Target, a DUF2795 domain-containing protein from Streptomycetaceae (possibly a single domain of it): MDSAVHALRGRGLNPTDLHIALAGITYPARPSELADYARQRNADEQLVALLAALPDMPIVGPNQVCMAVFGRHAQIQGNP

Starting binder, a nanobody (VHH): QVQLVESGGGLVQSGDSLRLSCTASGRTFSLLIMGWYRQAPGKRRELVADIDDDGVASYADSVKGRFTISRDNTKDTVYLQMNSLKPEDTAVYYCNAFDLETGDVYWGKGTQVTVSS

Computed backbone of the complex, before any changes:
């Protein structure tokens, strides 16, 4: 169980909130760019912090962002 | 519940093209953000191309200009058109679906693409 996913769900945040917060951003983007963009759109600070904490590598698109923030839990369940 | 089936892989020559397909069954396809990942021997699985629920595509720098991802929601299918293939594109290509409503993740079993020089 990913504790970051627990924290987001405890605040009522889901994958759609992340997707909406990043709508319109230009990919590829680095985690700091994702976090800054989300902050400027008044996203929940926990979500901003999780984006900023991602490994500092270019992120290609919204599938990858959602996978990085929420998908760790599902990956462990389906394909270790 | 979503099942993903890839097809279209094979052995080709450098400079050739291939088109991969991934057909989803089960949950409403339009709620899925789709991606193509690849894994070469000895390397980590990497995202190659990404397409959101509105059809907006994004690409890794290594394939930009050569690969095109697209989706056909009437056929529940996502495609990867791979042009100007290079030996470094050799990998198993995996279809991925992320469900925006549930957070569930689905993977296909993969299809081998081998590009000879």
């Amino acid at each position: 169980m990913d504790s970051a996913v627990h924290a987001l769900r405890g605040r009522g945040l889901n994958p759609t909130d992340l997707h909406i917060a990043l709508a319109g951003i230009t990919y590829p983007a680095r985690p700091s760019e994702l976090a800054d963009y989300a902050r400027q759109r008044n996203a929940d600070e926990q979500l901003v912090a999780l984006l900023a904490a991602l490994p500092d590598m270019p992120i290609v698109g919204p599938n990858q962002v959602c996978m990085a923030v929420f998908g760790r839990h599902a990956q462990i369940q389906g394909n270790p | 519940q979503v099942q993903l089936v890839e097809s279209g892989g094979g052995l080709v020559q450098s400079g050739d093209s291939l088109r991969l397909s991934c057909t989803a069954s089960g949950r409403t396809f339009s709620l899925l953000i789709m991606g193509w990942y690849r894994q070469a021997p000895g390397k980590r699985r990497e995202l190659v191309a990404d397409i959101d629920d509105d059809g907006v595509a994004s690409y890794a720098d290594s394939v930009k200009g050569r690969f095109t991802i697209s989706r056909d929601n009437t056929k529940d299918t996502v495609y990867l058109q791979m042009n100007s293939l290079k030996p470094e594109d050799t990998a198993v290509y995996y279809c991925n679906a992320f469900d925006l409503e549930t957070g569930d993740v689905y993977w296909g079993k993969g299809t081998q693409v081998t590009v000879s020089s």

The site centers on the target's helical residues Pro62, Asn63, Gln64, Cys66, Met67 and Phe70, with Pro15 and His19 nearby. Initially, the binder's CDR3 covers the nonpolar part, while its Tyr37, Asp50 and Asn96 hydrogen-bond to target Asn63. Numbering is sequential along each chain and follows no antibody scheme. All replacements are in the binder, and each candidate is built from and compared with the reference, the best design so far. Structures and binding changes alike are computed, with no confirmation by experiment.

## Candidate 1

Phe98Leu and Val105Leu alter CDR3, where Phe98 rests on target Pro15, Cys66, Met67 and Phe70, and Val105 on target Met67, Gly71 and Ala74. The result is a predicted loss. No reliable binding geometry emerges, but leucine may cover the nonpolar patch less fully than the ring does.

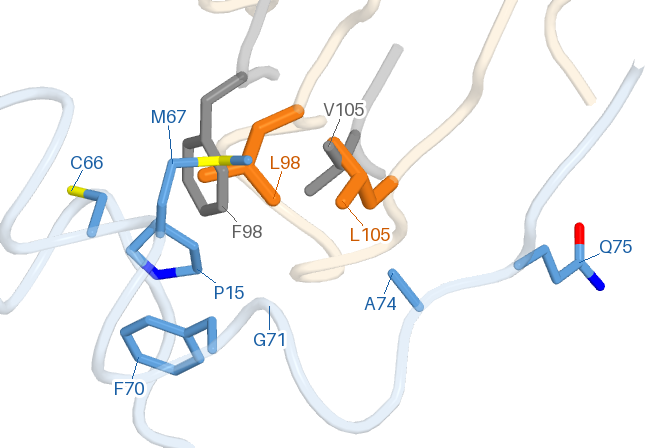
Phe98Leu and Val105Leu near target Pro15, Met67, Phe70 and Ala74, with old side chains gray, new ones orange and target residues blue. Dashes in these pictures mark polar contacts in a single prediction; the text counts only contacts that most of the models share.

## Candidate 2

Asp52Glu lengthens a CDR2 residue lying against target His19 and Pro62, and Phe98Tyr adds a hydroxyl to the ring on the nonpolar patch. This candidate is a poorer predicted binder. Its placement is uncertain, and either a buried hydroxyl or the longer acid could be responsible.

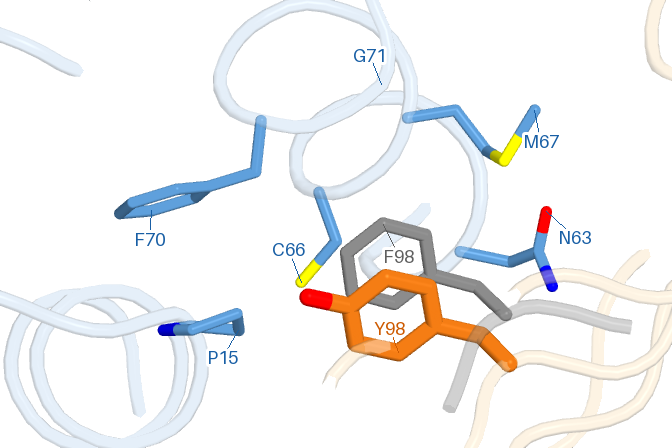
Phe98Tyr beside target Pro15, Cys66, Met67 and Phe70.

## Candidate 3

Ser58Ile changes a CDR2 contact with target Val60, and Val105Ile enlarges the residue on target Met67, Gly71 and Ala74. The calculation disfavors the pair. Added bulk might crowd either position, although the complex is too poorly defined to tell.

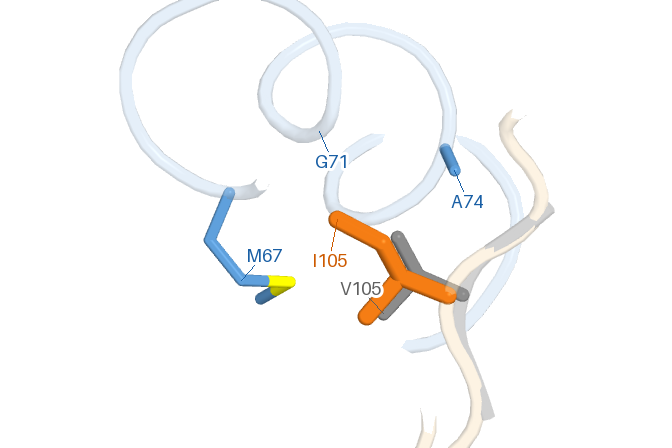
Val105Ile, overlaid on the reference pose, with target Met67, Gly71 and Ala74.

## Candidate 4

Phe98Val alone puts a small branched side chain in place of the ring spanning target Pro15, Cys66, Met67 and Phe70. A large predicted loss follows, with no dependable pose. Since valine is also hydrophobic, the position probably needs the reach or flat face of phenylalanine.

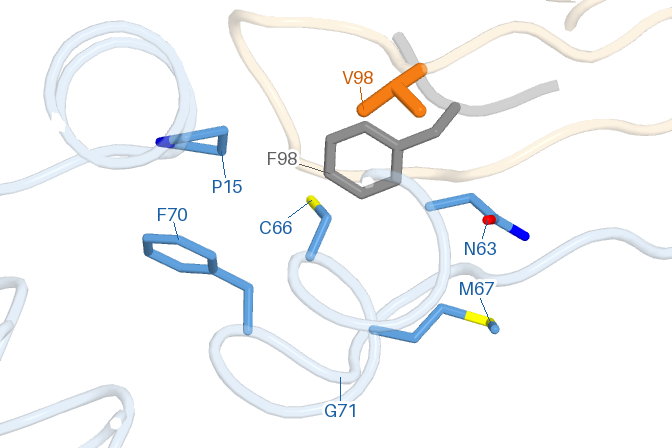
Phe98Val among target Pro15, Cys66, Met67 and Phe70.

## Candidate 5

Phe98Leu, on the same patch, is paired with Gly103Leu, at a CDR3 glycine that only grazes target Pro15. Together they are predicted to diminish binding sharply. The new contacts cannot be assigned, but restricting the loop's flexibility may compound the removal of the ring.

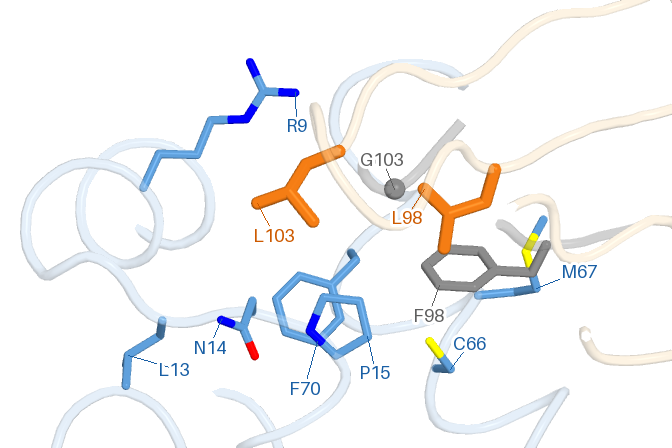
Phe98Leu and Gly103Leu with target Arg9, Pro15, Met67 and Phe70.

## Candidate 6

Leu32Phe in CDR1 and Val56Ile in CDR2 enlarge residues that have no persistent contact with the target. The candidate is a better predicted binder and becomes the reference, carrying both replacements forward.

Neither new residue engages the target steadily. Elsewhere, binder Val105 gains a backbone hydrogen bond with target Ala74, while binder Asp50 loses its bond to the target Gln64 backbone and binder Ser58 eases off target Val60. These contacts do not clearly explain the gain, which may reflect altered loop shape.

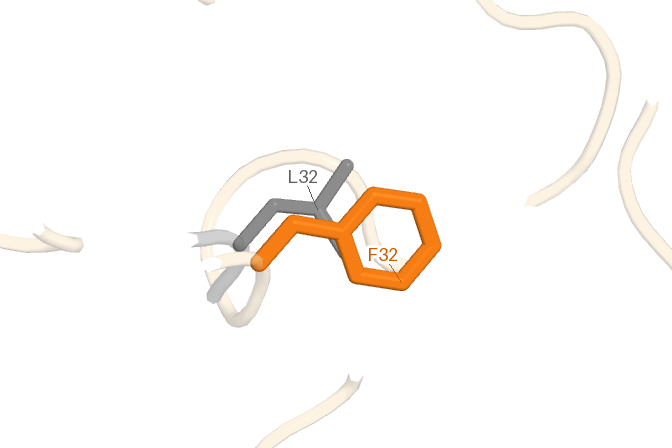
Leu32Phe, with no target residue close enough to draw.

## Candidate 7

Phe98Val removes the ring from the nonpolar patch, and Thr102Gln replaces a CDR3 residue whose backbone hydrogen-bonds to target Arg9. The combination is strongly disfavored by the calculation.

The binder shifts, leaving Val98 on target Pro15, Cys66 and Met67 but off Phe70, and Gln102 without a steady partner. Binder Ile33 and Asp52 leave target His19, and the backbone bond to target Ala74 disappears. The shortened residue 98 is a likely contributor, given candidate 4.

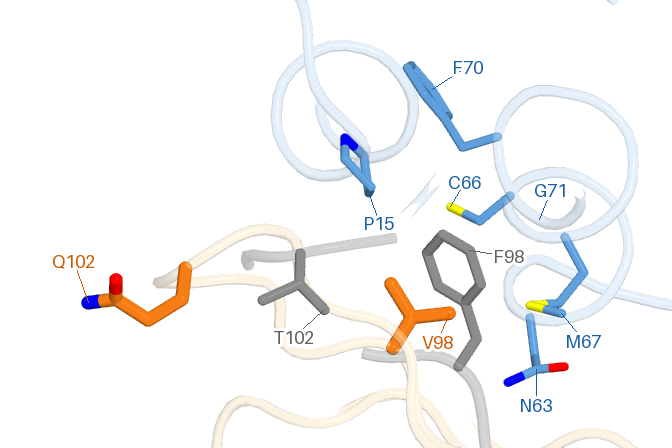
Phe98Val and Thr102Gln with target Pro15, Cys66, Met67 and Phe70.

## Candidate 8

Ser58Met extends a residue that now only brushes target Tyr27, Val60, Gly61 and Pro62. Asn96His replaces a CDR3 amide that hydrogen-bonds to target Asn63 and touches Met67. The predicted loss is large. Without a credible model of the complex, the cause remains unresolved.

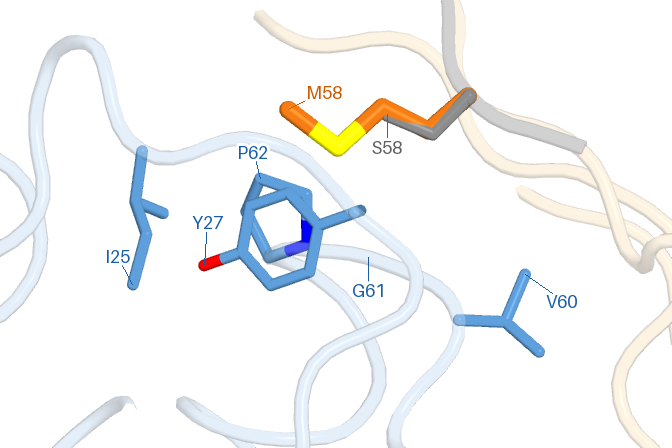
Ser58Met, overlaid on the reference pose, near target Tyr27, Val60 and Pro62.

## Candidate 9

Asn96Phe removes the amide contacting target Asn63 and Met67. Val105His replaces a residue that lies on target Met67, Gly71 and Arg72 and shares backbone hydrogen bonds with Arg72 and Ala74. The pair is predicted to boost binding, and both enter the reference.

In a shifted pose, Phe96 meets target Met67 and His105 meets target Ile76. Binder Ile33 moves from target His19 and Pro62 onto Cys66 and Met67, giving up its backbone bond to Asn63, and binder Tyr37 gains a hydrogen bond to target Gln64. This reseating may underlie the gain, but the comparison cannot separate the two replacements.

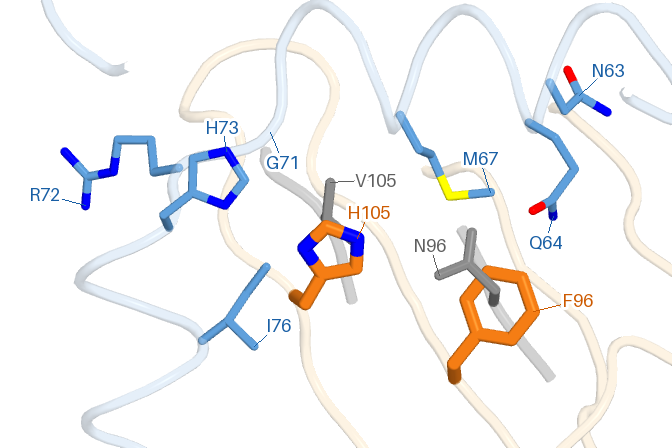
Asn96Phe and Val105His with target Asn63, Met67, Arg72 and Ile76.

## Candidate 10

Phe98Leu is made alone, with the ring now lying on target Met67, Phe70 and Gly71. This is a much poorer predicted binder, and it cannot be placed reliably. The aromatic surface appears to matter in the shifted arrangement too.

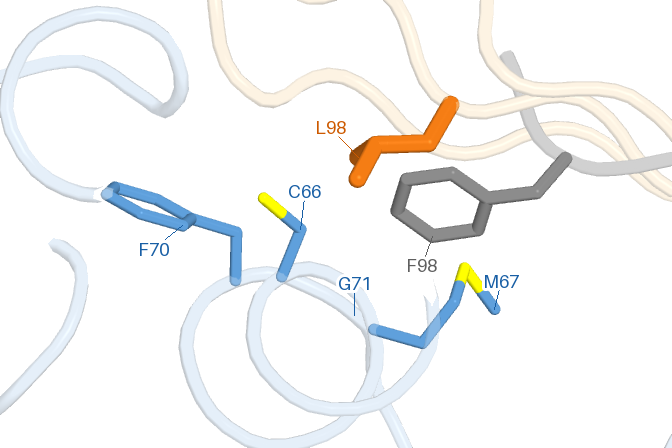
Phe98Leu beside target Cys66, Met67, Phe70 and Gly71.

## Candidate 11

In CDR2, Asp50Thr replaces an acid hydrogen-bonded to target Asn63 and Gln64, and Ile51Gly strips the side chain from a residue in marginal contact with Asn63. A large predicted loss results. The pose is undetermined, but threonine may fail to bridge the target amides, and glycine may loosen the binder's fold.

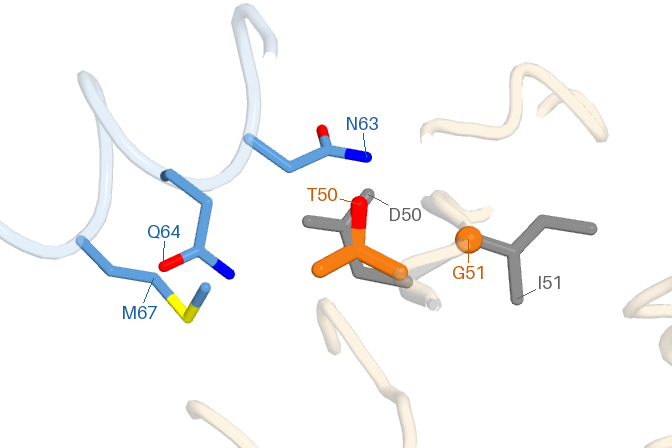
Asp50Thr and Ile51Gly, overlaid on the reference pose, with target Asn63, Gln64 and Met67.

## Candidate 12

Phe98Thr sets a small polar residue where the ring covers target Met67, Phe70 and Gly71. Gly103Ser alters a glycine that pairs backbones with target Arg72. The calculation strongly disfavors this candidate.

Thr98 retains only target Met67. Ser103 keeps the backbone pairing, contacts target Gly71 and Arg72, and hydrogen-bonds to Arg9 and the Phe70 backbone. Binder Arg45 and Leu100 also reach target Pro80 and Cys66, respectively. These additions apparently cannot make up for the lost aromatic packing.

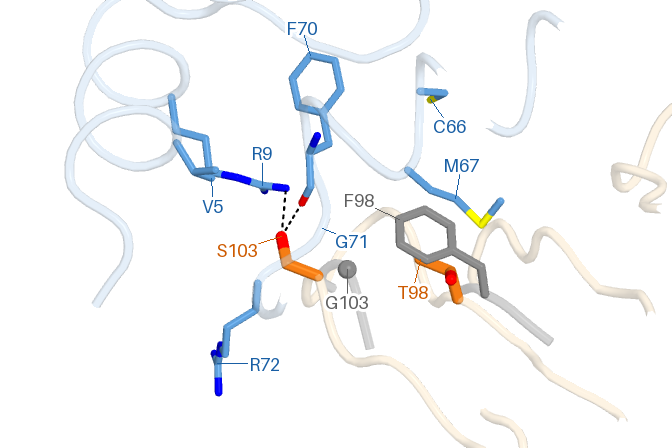
Phe98Thr and Gly103Ser with target Arg9, Met67, Phe70 and Arg72.

## Candidate 13

Ile33Asp introduces a charge where CDR1 touches target Asn63, Cys66 and Met67, and Gly103Ile adds a branched side chain at the backbone link to target Arg72. Binding is predicted to diminish greatly. No trustworthy complex is obtained, though a carboxylate buried against nonpolar residues and a strained CDR3 are both plausible causes.

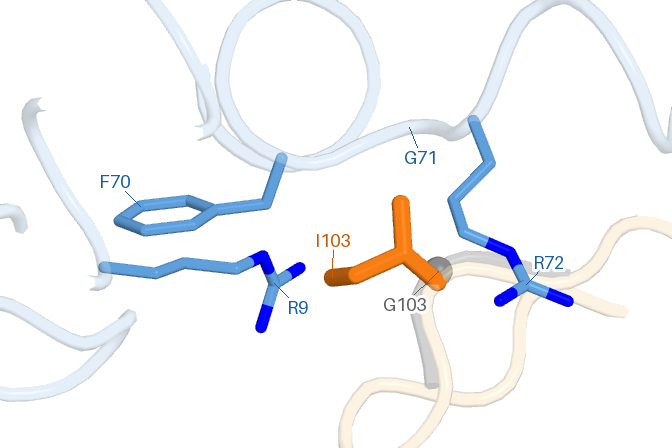
Gly103Ile, overlaid on the reference pose, near target Arg9, Phe70 and Arg72.

## Candidate 14

Phe96Asn restores the original residue in place of a ring touching target Met67. The reversal yields a predicted gain and becomes the reference.

Asn96 has no lasting target contact, but binder His105 now lies against target Met67, perhaps because removing the ring leaves room. This design differs from candidate 6 only by Val105His, so the histidine accounts for its predicted advantage over that design. A favored pair can thus contain an unhelpful member.

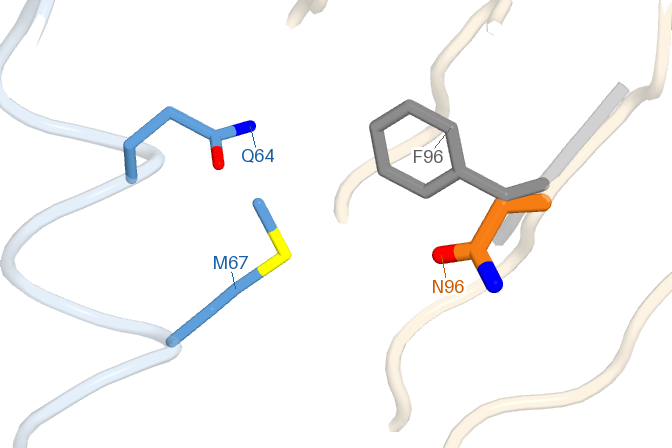
Phe96Asn beside target Gln64 and Met67.

## Candidate 15

Gly103Gln adds a long polar side chain to the residue bonded to the target Arg72 backbone. Predicted binding is essentially unchanged, and the reference keeps glycine.

Gln103 preserves that bond, hydrogen-bonds to target Arg9 and touches Phe70. Binder Arg44 gains a hydrogen bond to target Asn79, while binder Ile33 loses target Cys66. The new polar contacts may only repay the cost of ordering and desolvating the side chains.

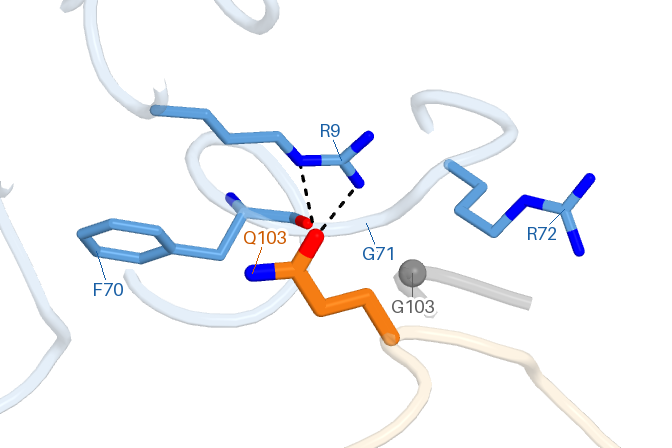
Gly103Gln with target Arg9, Phe70, Gly71 and Arg72.

## Candidate 16

Phe98Thr takes the ring off target Met67, Phe70 and Gly71, and Asp104Val removes a CDR3 salt bridge to target Arg72. The candidate is a far poorer predicted binder. Its orientation is unclear, and the missing packing and missing charge could both contribute.

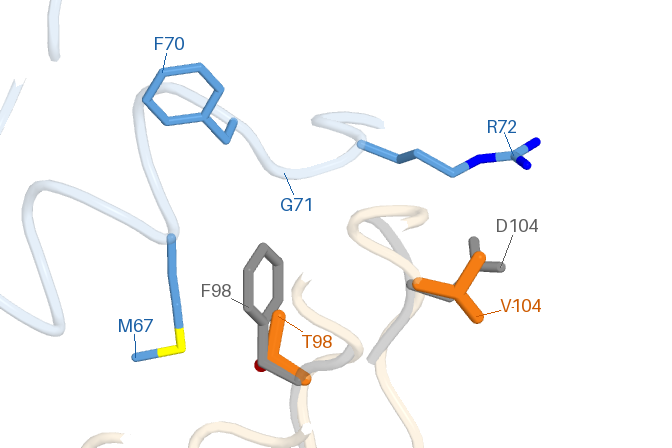
Phe98Thr and Asp104Val, overlaid on the reference pose, with target Met67, Phe70 and Arg72.

## Candidate 17

Ile51Val trims a residue that skims target Asn63, and His105Ile replaces the imidazole on target Met67. The outcome is a large predicted loss.

The binder changes position, with Ile105 against target Met67 and His73 and Val51 making no consistent contact. A branched side chain at 105 may seat CDR3 less well than histidine, although altered internal packing at 51 cannot be excluded.

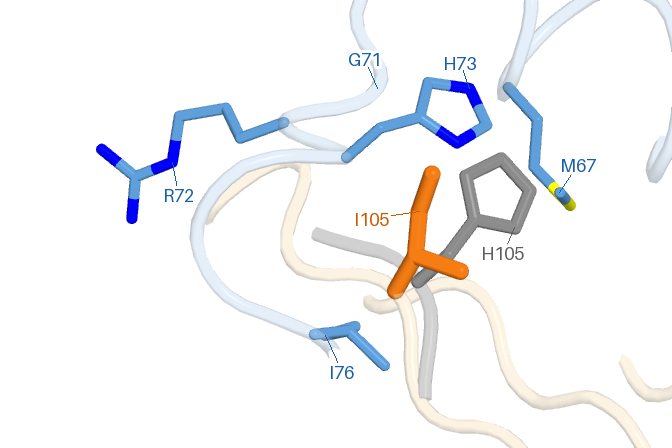
His105Ile, with the old binder overlaid on the new pose, near target Met67, Arg72 and His73.

## The resulting design

The best design overall is candidate 14: QVQLVESGGGLVQSGDSLRLSCTASGRTFSLFIMGWYRQAPGKRRELVADIDDDGIASYADSVKGRFTISRDNTKDTVYLQMNSLKPEDTAVYYCNAFDLETGDHYWGKGTQVTVSS

It carries Leu32Phe, Val56Ile and Val105His, has a confidently modelled interface, and is a far better predicted binder than the starting nanobody.

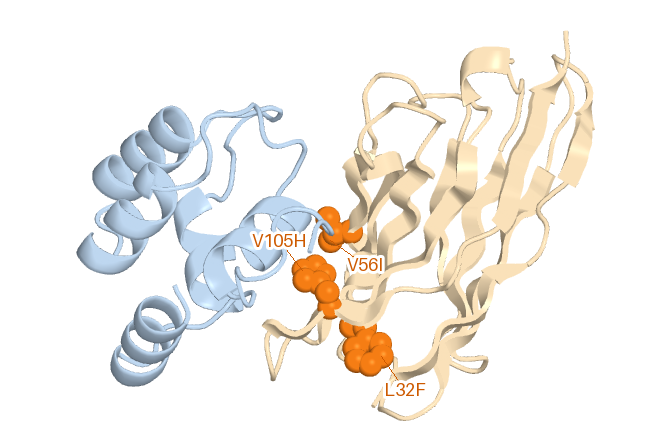
The whole final complex, with the target pale blue, the binder pale orange and side chains that differ from the start as orange spheres.

The predictions favor, above all, phenylalanine at binder position 98, covering target Met67, Phe70 and Gly71. Leucine and valine each cause a large predicted loss alone, and pairs containing tyrosine or threonine there are also disfavored. Binder Ile33 and His105 complete the packing around target Met67. Histidine is preferred to valine at 105, and alongside it asparagine is preferred to phenylalanine at 96. Phe32 and Ile56 are favored as a pair, possibly indirectly, although the final Ile56 backbone does hydrogen-bond to target Asn63.

Polar contacts flank this core. On one side, binder Asp50 hydrogen-bonds to target Asn63 and Gln64, and binder Tyr37 to Gln64. On the other, target Arg72 is held by the binder's Asp104 carboxylate and Gly103 backbone. Position 103 tolerates glutamine without predicted benefit.

The calculations therefore favor keeping a nonpolar residue at 33, acids at 50 and 104, isoleucine at 51 and a small residue at 58, though that evidence comes only from paired replacements. The clearest thing to avoid is giving up the ring at 98, even in exchange for additional hydrogen bonds at the rim.